A binder for the anti-sigma factor antagonist of the Bacteroidota/Chlorobiota group faced a problem of mixed chemistry. The site was mostly helical, with aliphatic side chains and glycines lying among hydroxyl groups and positive charges. Covering nonpolar surface is generally favorable, but taking water away from the polar groups beside it carries a cost.

Target sequence: MAVKTSTLDGGVGLIEVKGSLAGGEETDQLRRAVAGFADRNYDKLIVDLSGVTYMNSTAIGVLVGAHTSYTRKGWKVKLTGLNKNIDSIFVITKLSLVFDVHDSLDEAKVSFT

Starting design, a helical minibinder of 63 residues: SDKKDEREKLQKKIKKAIDKVVKLYAELIKNDDDDEEYDELIDEIKKAIDEIIKLYNQLKQLN

Computed backbone of the complex, before any changes:
Amino acid sequence: MAVKTSTLDGGVGLIEVKGSLAGGEETDQLRRAVAGFADRNYDKLIVDLSGVTYMNSTAIGVLVGAHTSYTRKGWKVKLTGLNKNIDSIFVITKLSLVFDVHDSLDEAKVSFT
Amino acid sequence: SDKKDEREKLQKKIKKAIDKVVKLYAELIKNDDDDEEYDELIDEIKKAIDEIIKLYNQLKQLN
């Protein structure tokens, strides 16, 4: 299973993703995980991408959709664990100015406190 | 040289595509309840991201 969901102290949703995010079933799992936390009114979400080796624009589009949906509600989505190649994509597309990106899950958790 | 001109053209195309992502993102945030328009904006953002990555890779090949 490419996507694992759990909850952290303080009402924070955690989505852990592993493998390659290239649009298929794993991308749908990510979308559903985000929707599931939104339906439960978790206004703080961390998407841990430290297990992700590759992302295409379809997968990035899912993250954009999640972030914009949360932002309209005044809610927060944080990303963590981008590898060097994926981080470069976020920089060149200027998504690094939009997303709140942290180096580690611990840093992302602390940022909510 | 021809490489200098081509680099400048690619840089302009990259800037234009980045501006498009910023604009589409703002439109997406304003879009409340129209599922069809939402999907279209997401598709346009995906295409703009693909364009940026493609142009960036071309720019890297020019040194």
């Amino acid at each position: 299973m490419a996507v694992k969901t759990s909850t952290l102290d303080g009402g924070v949703g955690l989505i852990e993703v592993k493998g390659s995010l290239a649009g298929g079933e794993e991308t749908d799992q990510l979308r559903r995980a985000v929707a599931g936390f939104a339906d439960r009114n978790y206004d703080k979400l961390i998407v841990d991408l430290s297990g992700v080796t590759y992302m295409n624009s379809t997968a990035i589009g899912v993250l954009v959709g999640a972030h914009t949906s949360y932002t309209r509600k005044g809610w927060k989505v944080k990303l963590t664990g981008l590898n060097k190649n994926i981080d470069s994509i976020f920089v060149i597309t200027k998504l690094s100015l939009v997303f709140d990106v942290h180096d580690s899950l611990d840093e992302a958790k602390v940022s909510f406190t | 040289s021809d490489k200098k001109d081509e680099r400048e053209k690619l840089q302009k195309k990259i800037k234009k595509a980045i501006d498009k992502v910023v604009k589409l993102y703002a439109e997406l945030i304003k879009n409340d309840d129209d599922d069809e328009e939402y999907d279209e904006l997401i598709d346009e953002i995906k295409k703009a991201i693909d364009e940026i990555i493609k142009l960036y890779n071309q720019l890297k090949q020019l040194n």

Every verdict on binding here came from scoring the interface of a predicted structure, and nothing was measured. Each variant was made from the best design so far, called the reference, and compared with it. All swaps were in the binder.

## Variant 1: I29V

I29, in helix 1, was shortened to valine. Its contacts were unknown, because the model could not place the starting design reliably on the target. The swap was predicted to be deleterious and was dropped. The placement remained uncertain, leaving no structural explanation.

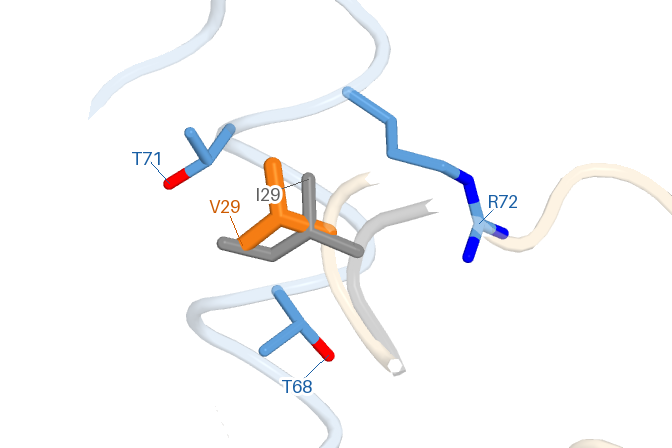
I29V near target T68, T71 and R72, with the old side chain gray, the new one orange and target residues blue. Only one of the repeated predictions is pictured each time, with dashes for its possible hydrogen bonds; only those that persist from model to model count as bonds in the text.

## Variant 2: D33G

Glycine replaced D33, an acidic loop residue with no assignable partner. Predicted affinity stayed about the same, and the starting design remained the reference. G33 made no consistent contact with the target.

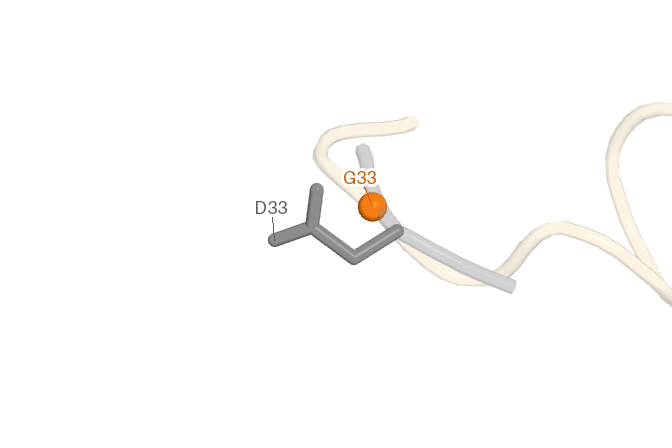
D33G, with no target residue near enough to draw.

## Variant 3: I29W

I29, its contacts still undefined, was enlarged to tryptophan. By the model, this variant was less likely to bind, and it was discarded. No reliable binding mode emerged to show why both a smaller and a larger side chain fared worse than isoleucine.

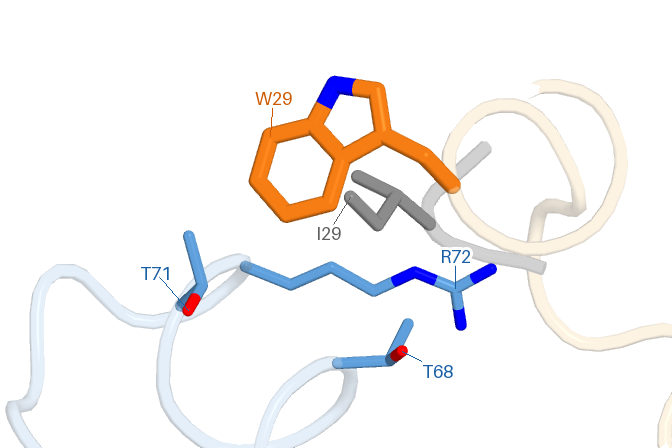
I29W beside target T68, T71 and R72.

## Variant 4: L28A

L28 in helix 1, also without known contacts, was cut back to alanine. The swap was predicted to be neutral and was not kept. The complex was still too uncertain to reveal a role for the leucine.

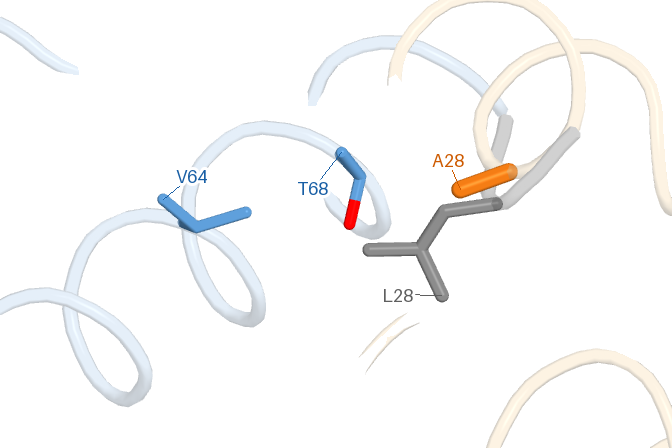
L28A with target V64 and T68.

## Variant 5: N31Q/I49H

This pair lengthened the loop amide N31 and put a polar ring in place of I49 in helix 2. Neither original residue had an established partner. Predicted affinity decreased, and both swaps were dropped. With no dependable placement and no separate tests, the loss could not be assigned to either.

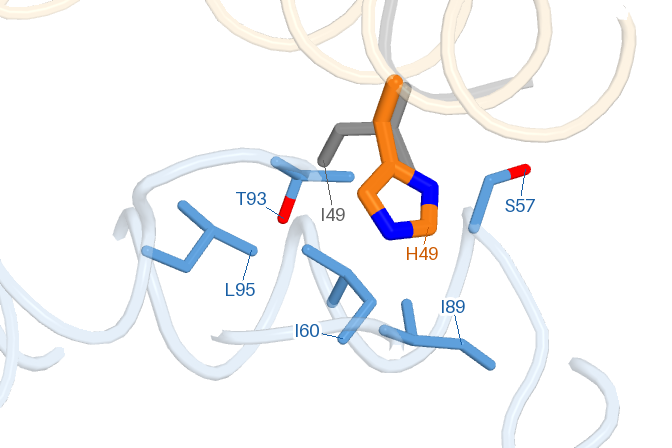
I49H among target S57, I60, I89, T93 and L95.

## Variant 6: I18T

I18 in helix 1, whose contacts were likewise unresolved, became threonine. The swap was predicted to be beneficial, and this variant became the reference. The binder now took up a definite position, with T18 against target K94. Threonine keeps the branching of isoleucine but is smaller and carries a hydroxyl, which may have suited the surroundings of a charged loop residue.

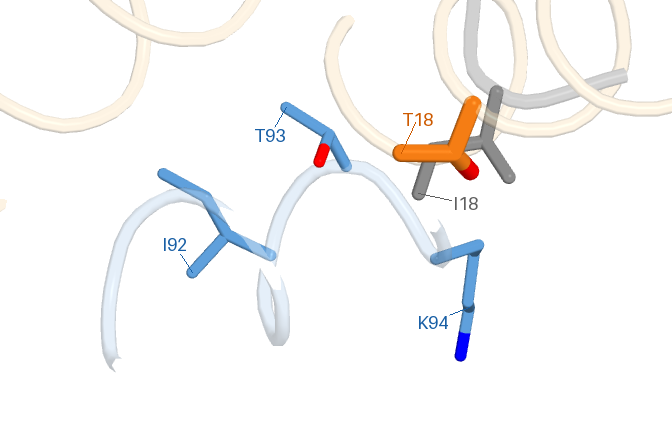
I18T beside target I92, T93 and K94.

## Variant 7: V22M

One turn along helix 1, methionine replaced V22, which only grazed target K94. Predicted affinity increased greatly, and V22M joined I18T in the reference.

M22 lay against target K94 and V98, probably because its long, flexible side chain reached surface that valine could not. Contacts also changed along the helix. Binder I14 met target I92, T18 gained target T93, and the backbone of I29 formed a hydrogen bond to target R72, while binder Y25 left target V64 and L95. The gain may therefore have reflected a reseating of the whole helix as well as local packing.

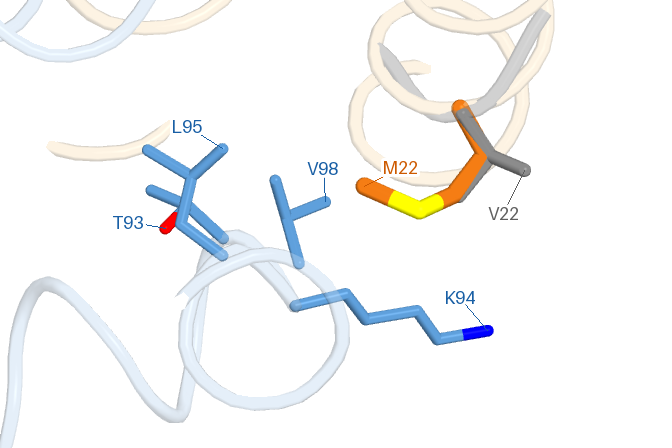
V22M with target T93, K94, L95 and V98.

## Variant 8: D43K

This swap reversed the charge of D43, a helix 2 residue with no lasting target contact. The variant was far less likely to bind, by the model, so aspartate stayed. K43 found no partner either, and the hydrogen bond from the binder's I29 backbone to target R72 disappeared. Local contacts did not explain so large a loss. Added positive charge may have been unfavorable opposite a site bearing arginine and lysine, or may have disturbed the binder's own helices.

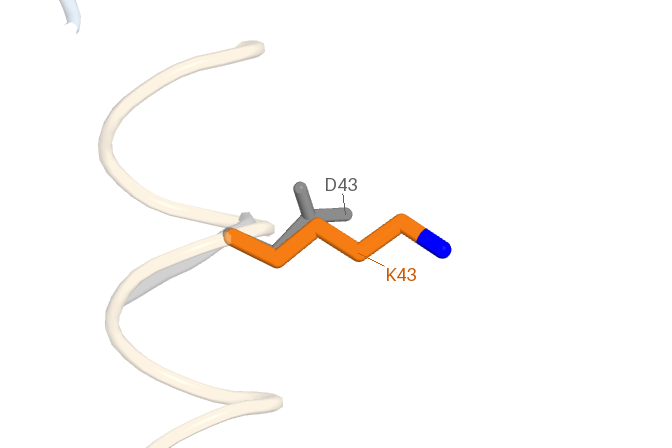
D43K, with no target residue within drawing range.

## Variant 9: I45F/D50A

Two swaps were made in helix 2, where I45 brushed target V64 and D50 formed a hydrogen bond to target S57. Together they were predicted to be beneficial, and both entered the reference.

F45 packed against target V64 and L95, whereas A50 kept only a light touch on target S57. Binder I49 gained target L95, and K46 traded target T58 for G61. The aromatic ring plausibly filled a nonpolar gap, and alanine, which favors helices, may have avoided the cost of partly burying a carboxylate. Neither swap was tested alone, but the pair showed that a design could lose a hydrogen bond and still gain predicted affinity.

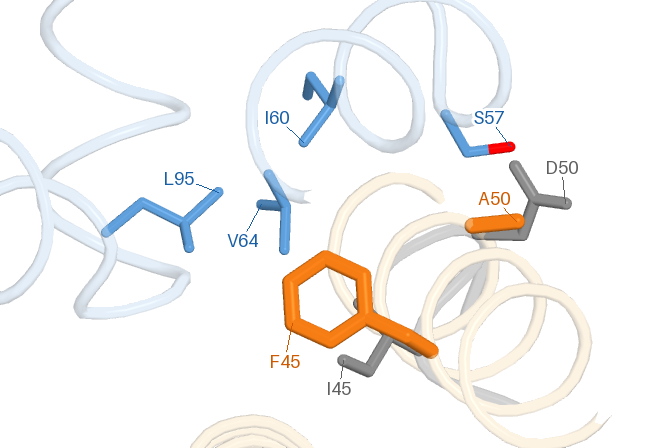
I45F/D50A with target S57, I60, V64 and L95.

## Variant 10: I49M

Methionine replaced I49, which sat in helix 2 against target S57, I60, T93 and L95. Predicted affinity decreased sharply, and the swap was rejected.

M49 touched the same residues, but binder K46 moved from target S57 and G61 to T58, and I52 lost target I92. A new hydrogen bond from binder T18 to the backbone of target I92 evidently did not compensate. The compact, branched isoleucine probably seated helix 2 in a way that the longer methionine could not, despite their similar nonpolar character.

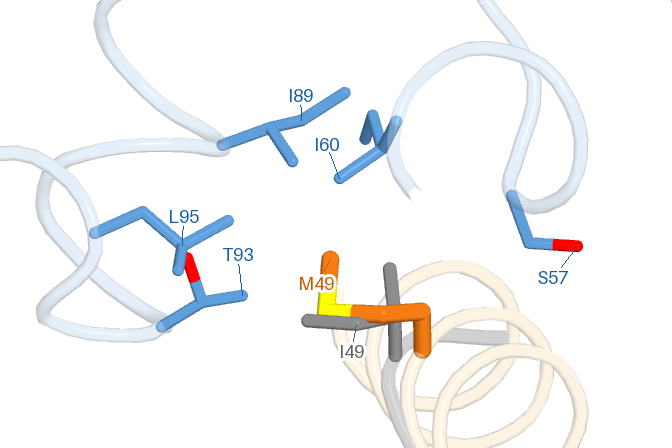
I49M among target S57, I60, I89, T93 and L95.

## Variant 11: E6M

E6, early in helix 1 and without a regular target partner, became methionine. The model found binding about as likely as before, and the reference stood. M6 made no steady contact either, so its nonpolar side chain presumably had nothing to cover.

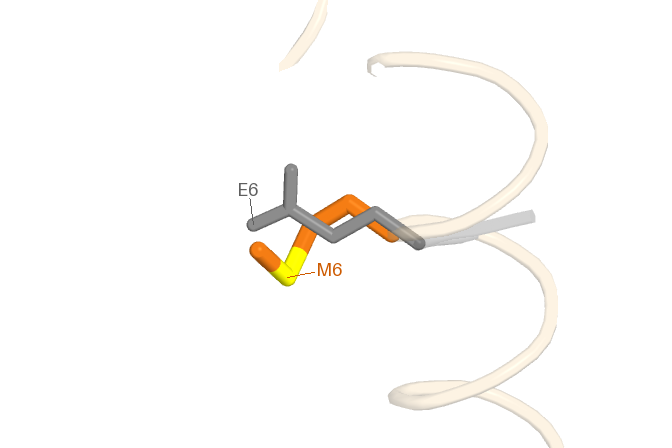
E6M, with no target residue close enough to show.

## Variant 12: D33G

The glycine swap recurred, now with loop residue D33 hydrogen-bonded to target S69. It was again predicted to be neutral and was not carried forward. G33 lacked that bond and only skimmed target R72. The bond probably contributed little, as is common where water can substitute for either partner.

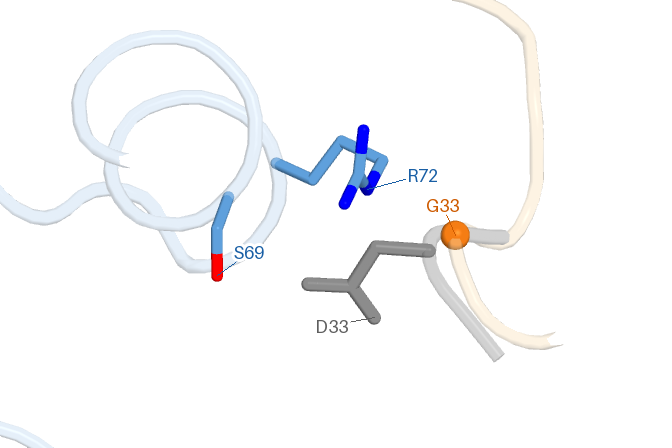
D33G near target S69 and R72.

## Variant 13: I29A/I42M

Alanine replaced I29 in helix 1, and methionine replaced I42 in helix 2. I29 had rested on target T68 and T71, with its backbone bonded to R72, while I42 had lightly touched target G61 and G65. Predicted affinity was essentially unchanged, and neither swap was kept.

A29 made only glancing contact with target T68 and R72, while M42 settled onto target G61. Binder D33 lost its bond to target S69, and I49 lost target L95. Gains and losses may have cancelled, or each may have been small.

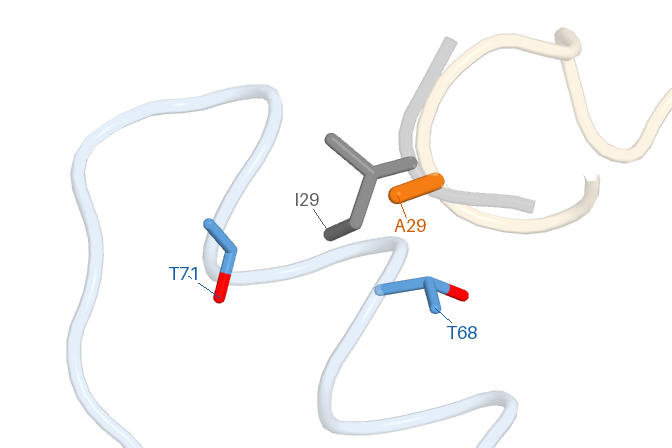
I29A beside target T68 and T71.

## Variant 14: I29A/D32V

Here I29A was paired with a swap in the loop, where D32 made marginal contact with target R72. I29 began with the same partners, target T68, T71 and R72. The combination was predicted to be neutral, leaving the reference as it was.

A29 barely reached target T68, but V32 packed against target T68 and R72. The hydrogen bonds from the binder's N31 backbone to target R72 and from D33 to target S69 were lost. Valine may have replaced some of the packing that alanine gave up.

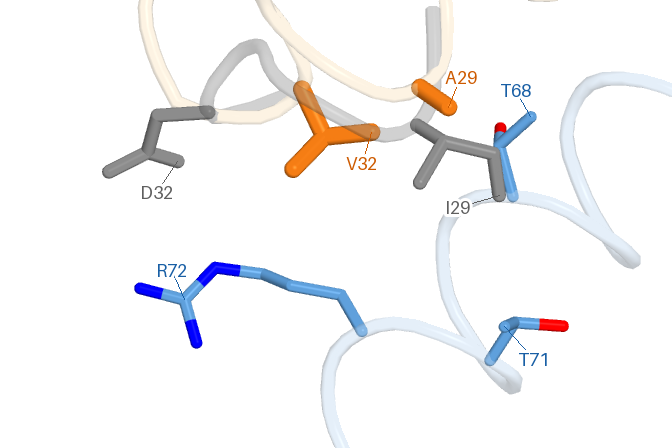
I29A/D32V with target T68, T71 and R72.

## Variant 15: E40R

Arginine reversed the charge of E40, a helix 2 residue with no persistent target contact. By the model, the variant was about equally likely to bind, and it was not adopted. R40 gained no partner, and binder D33 lost its bond to target S69. The contrast with D43K suggested that the earlier penalty depended on position more than on net charge.

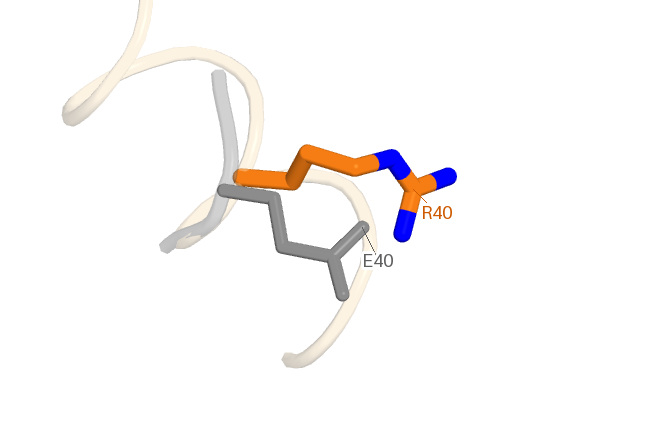
E40R, with no target residue near enough to appear.

## Variant 16: D32E

Loop residue D32, just touching target R72, was lengthened to glutamate. Predicted affinity held about level, and aspartate was retained. E32 also only grazed target R72, so the extra reach apparently produced no stable salt bridge.

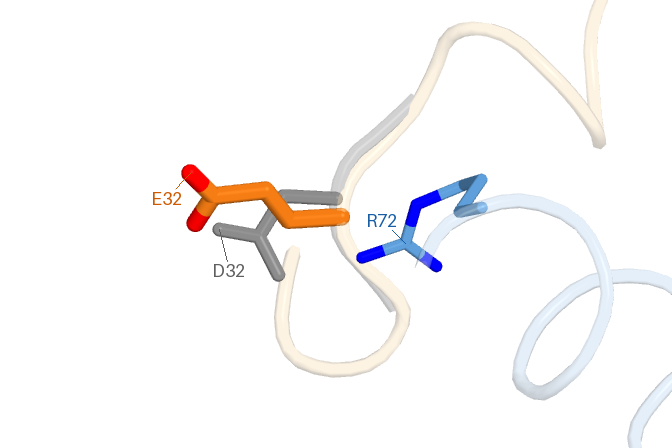
D32E near target R72.

## The design and its interface

The best design overall was variant 9, carrying I18T/V22M/I45F/D50A. By the model, it was far more likely to bind than the starting design, and its interface was predicted with confidence.

Final sequence: SDKKDEREKLQKKIKKATDKVMKLYAELIKNDDDDEEYDELIDEFKKAIAEIIKLYNQLKQLN

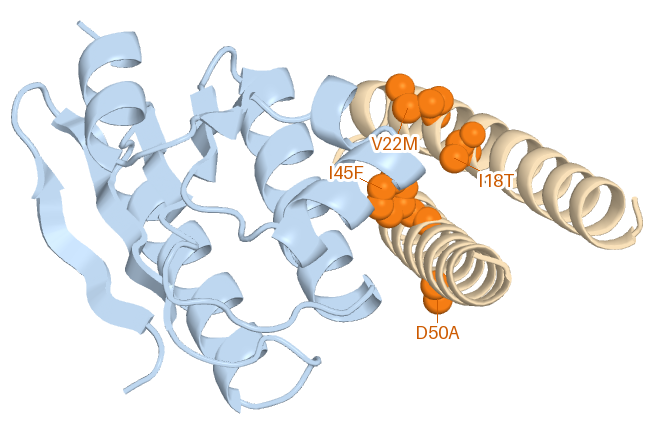
The final complex, with the target pale blue, the binder pale orange and side chains that differ from the start as orange spheres.

The predictions favored two helices presenting closely fitted, mostly nonpolar side chains. On helix 1, they preferred a small, polar threonine at 18 beside target T93 and K94, and a long methionine at 22 reaching target K94 and V98. On helix 2, they preferred branched isoleucine at 49 against target S57, I60, T93 and L95. An aromatic ring at 45, over target V64 and L95, was favored jointly with alanine at 50.

Several untested positions also supported the modelled interface. Binder I14, I52, I53 and Y56 covered the patch around target I89 and I92, and K46 lay on target S57 and G61. Binder Y25 hydrogen-bonded to target H67, and Y38 to target T68 and the G65 backbone.

Target R72 was held by the backbone of binder residues 29 to 31, and side-chain swaps in and near that stretch brought no predicted gain. The predictions argued most strongly against methionine at 49 and lysine at 43, even though position 43 made no steady target contact. Valine or tryptophan at 29 and the N31Q/I49H pair were also disfavored, although they were tested only before the binder had a reliable placement.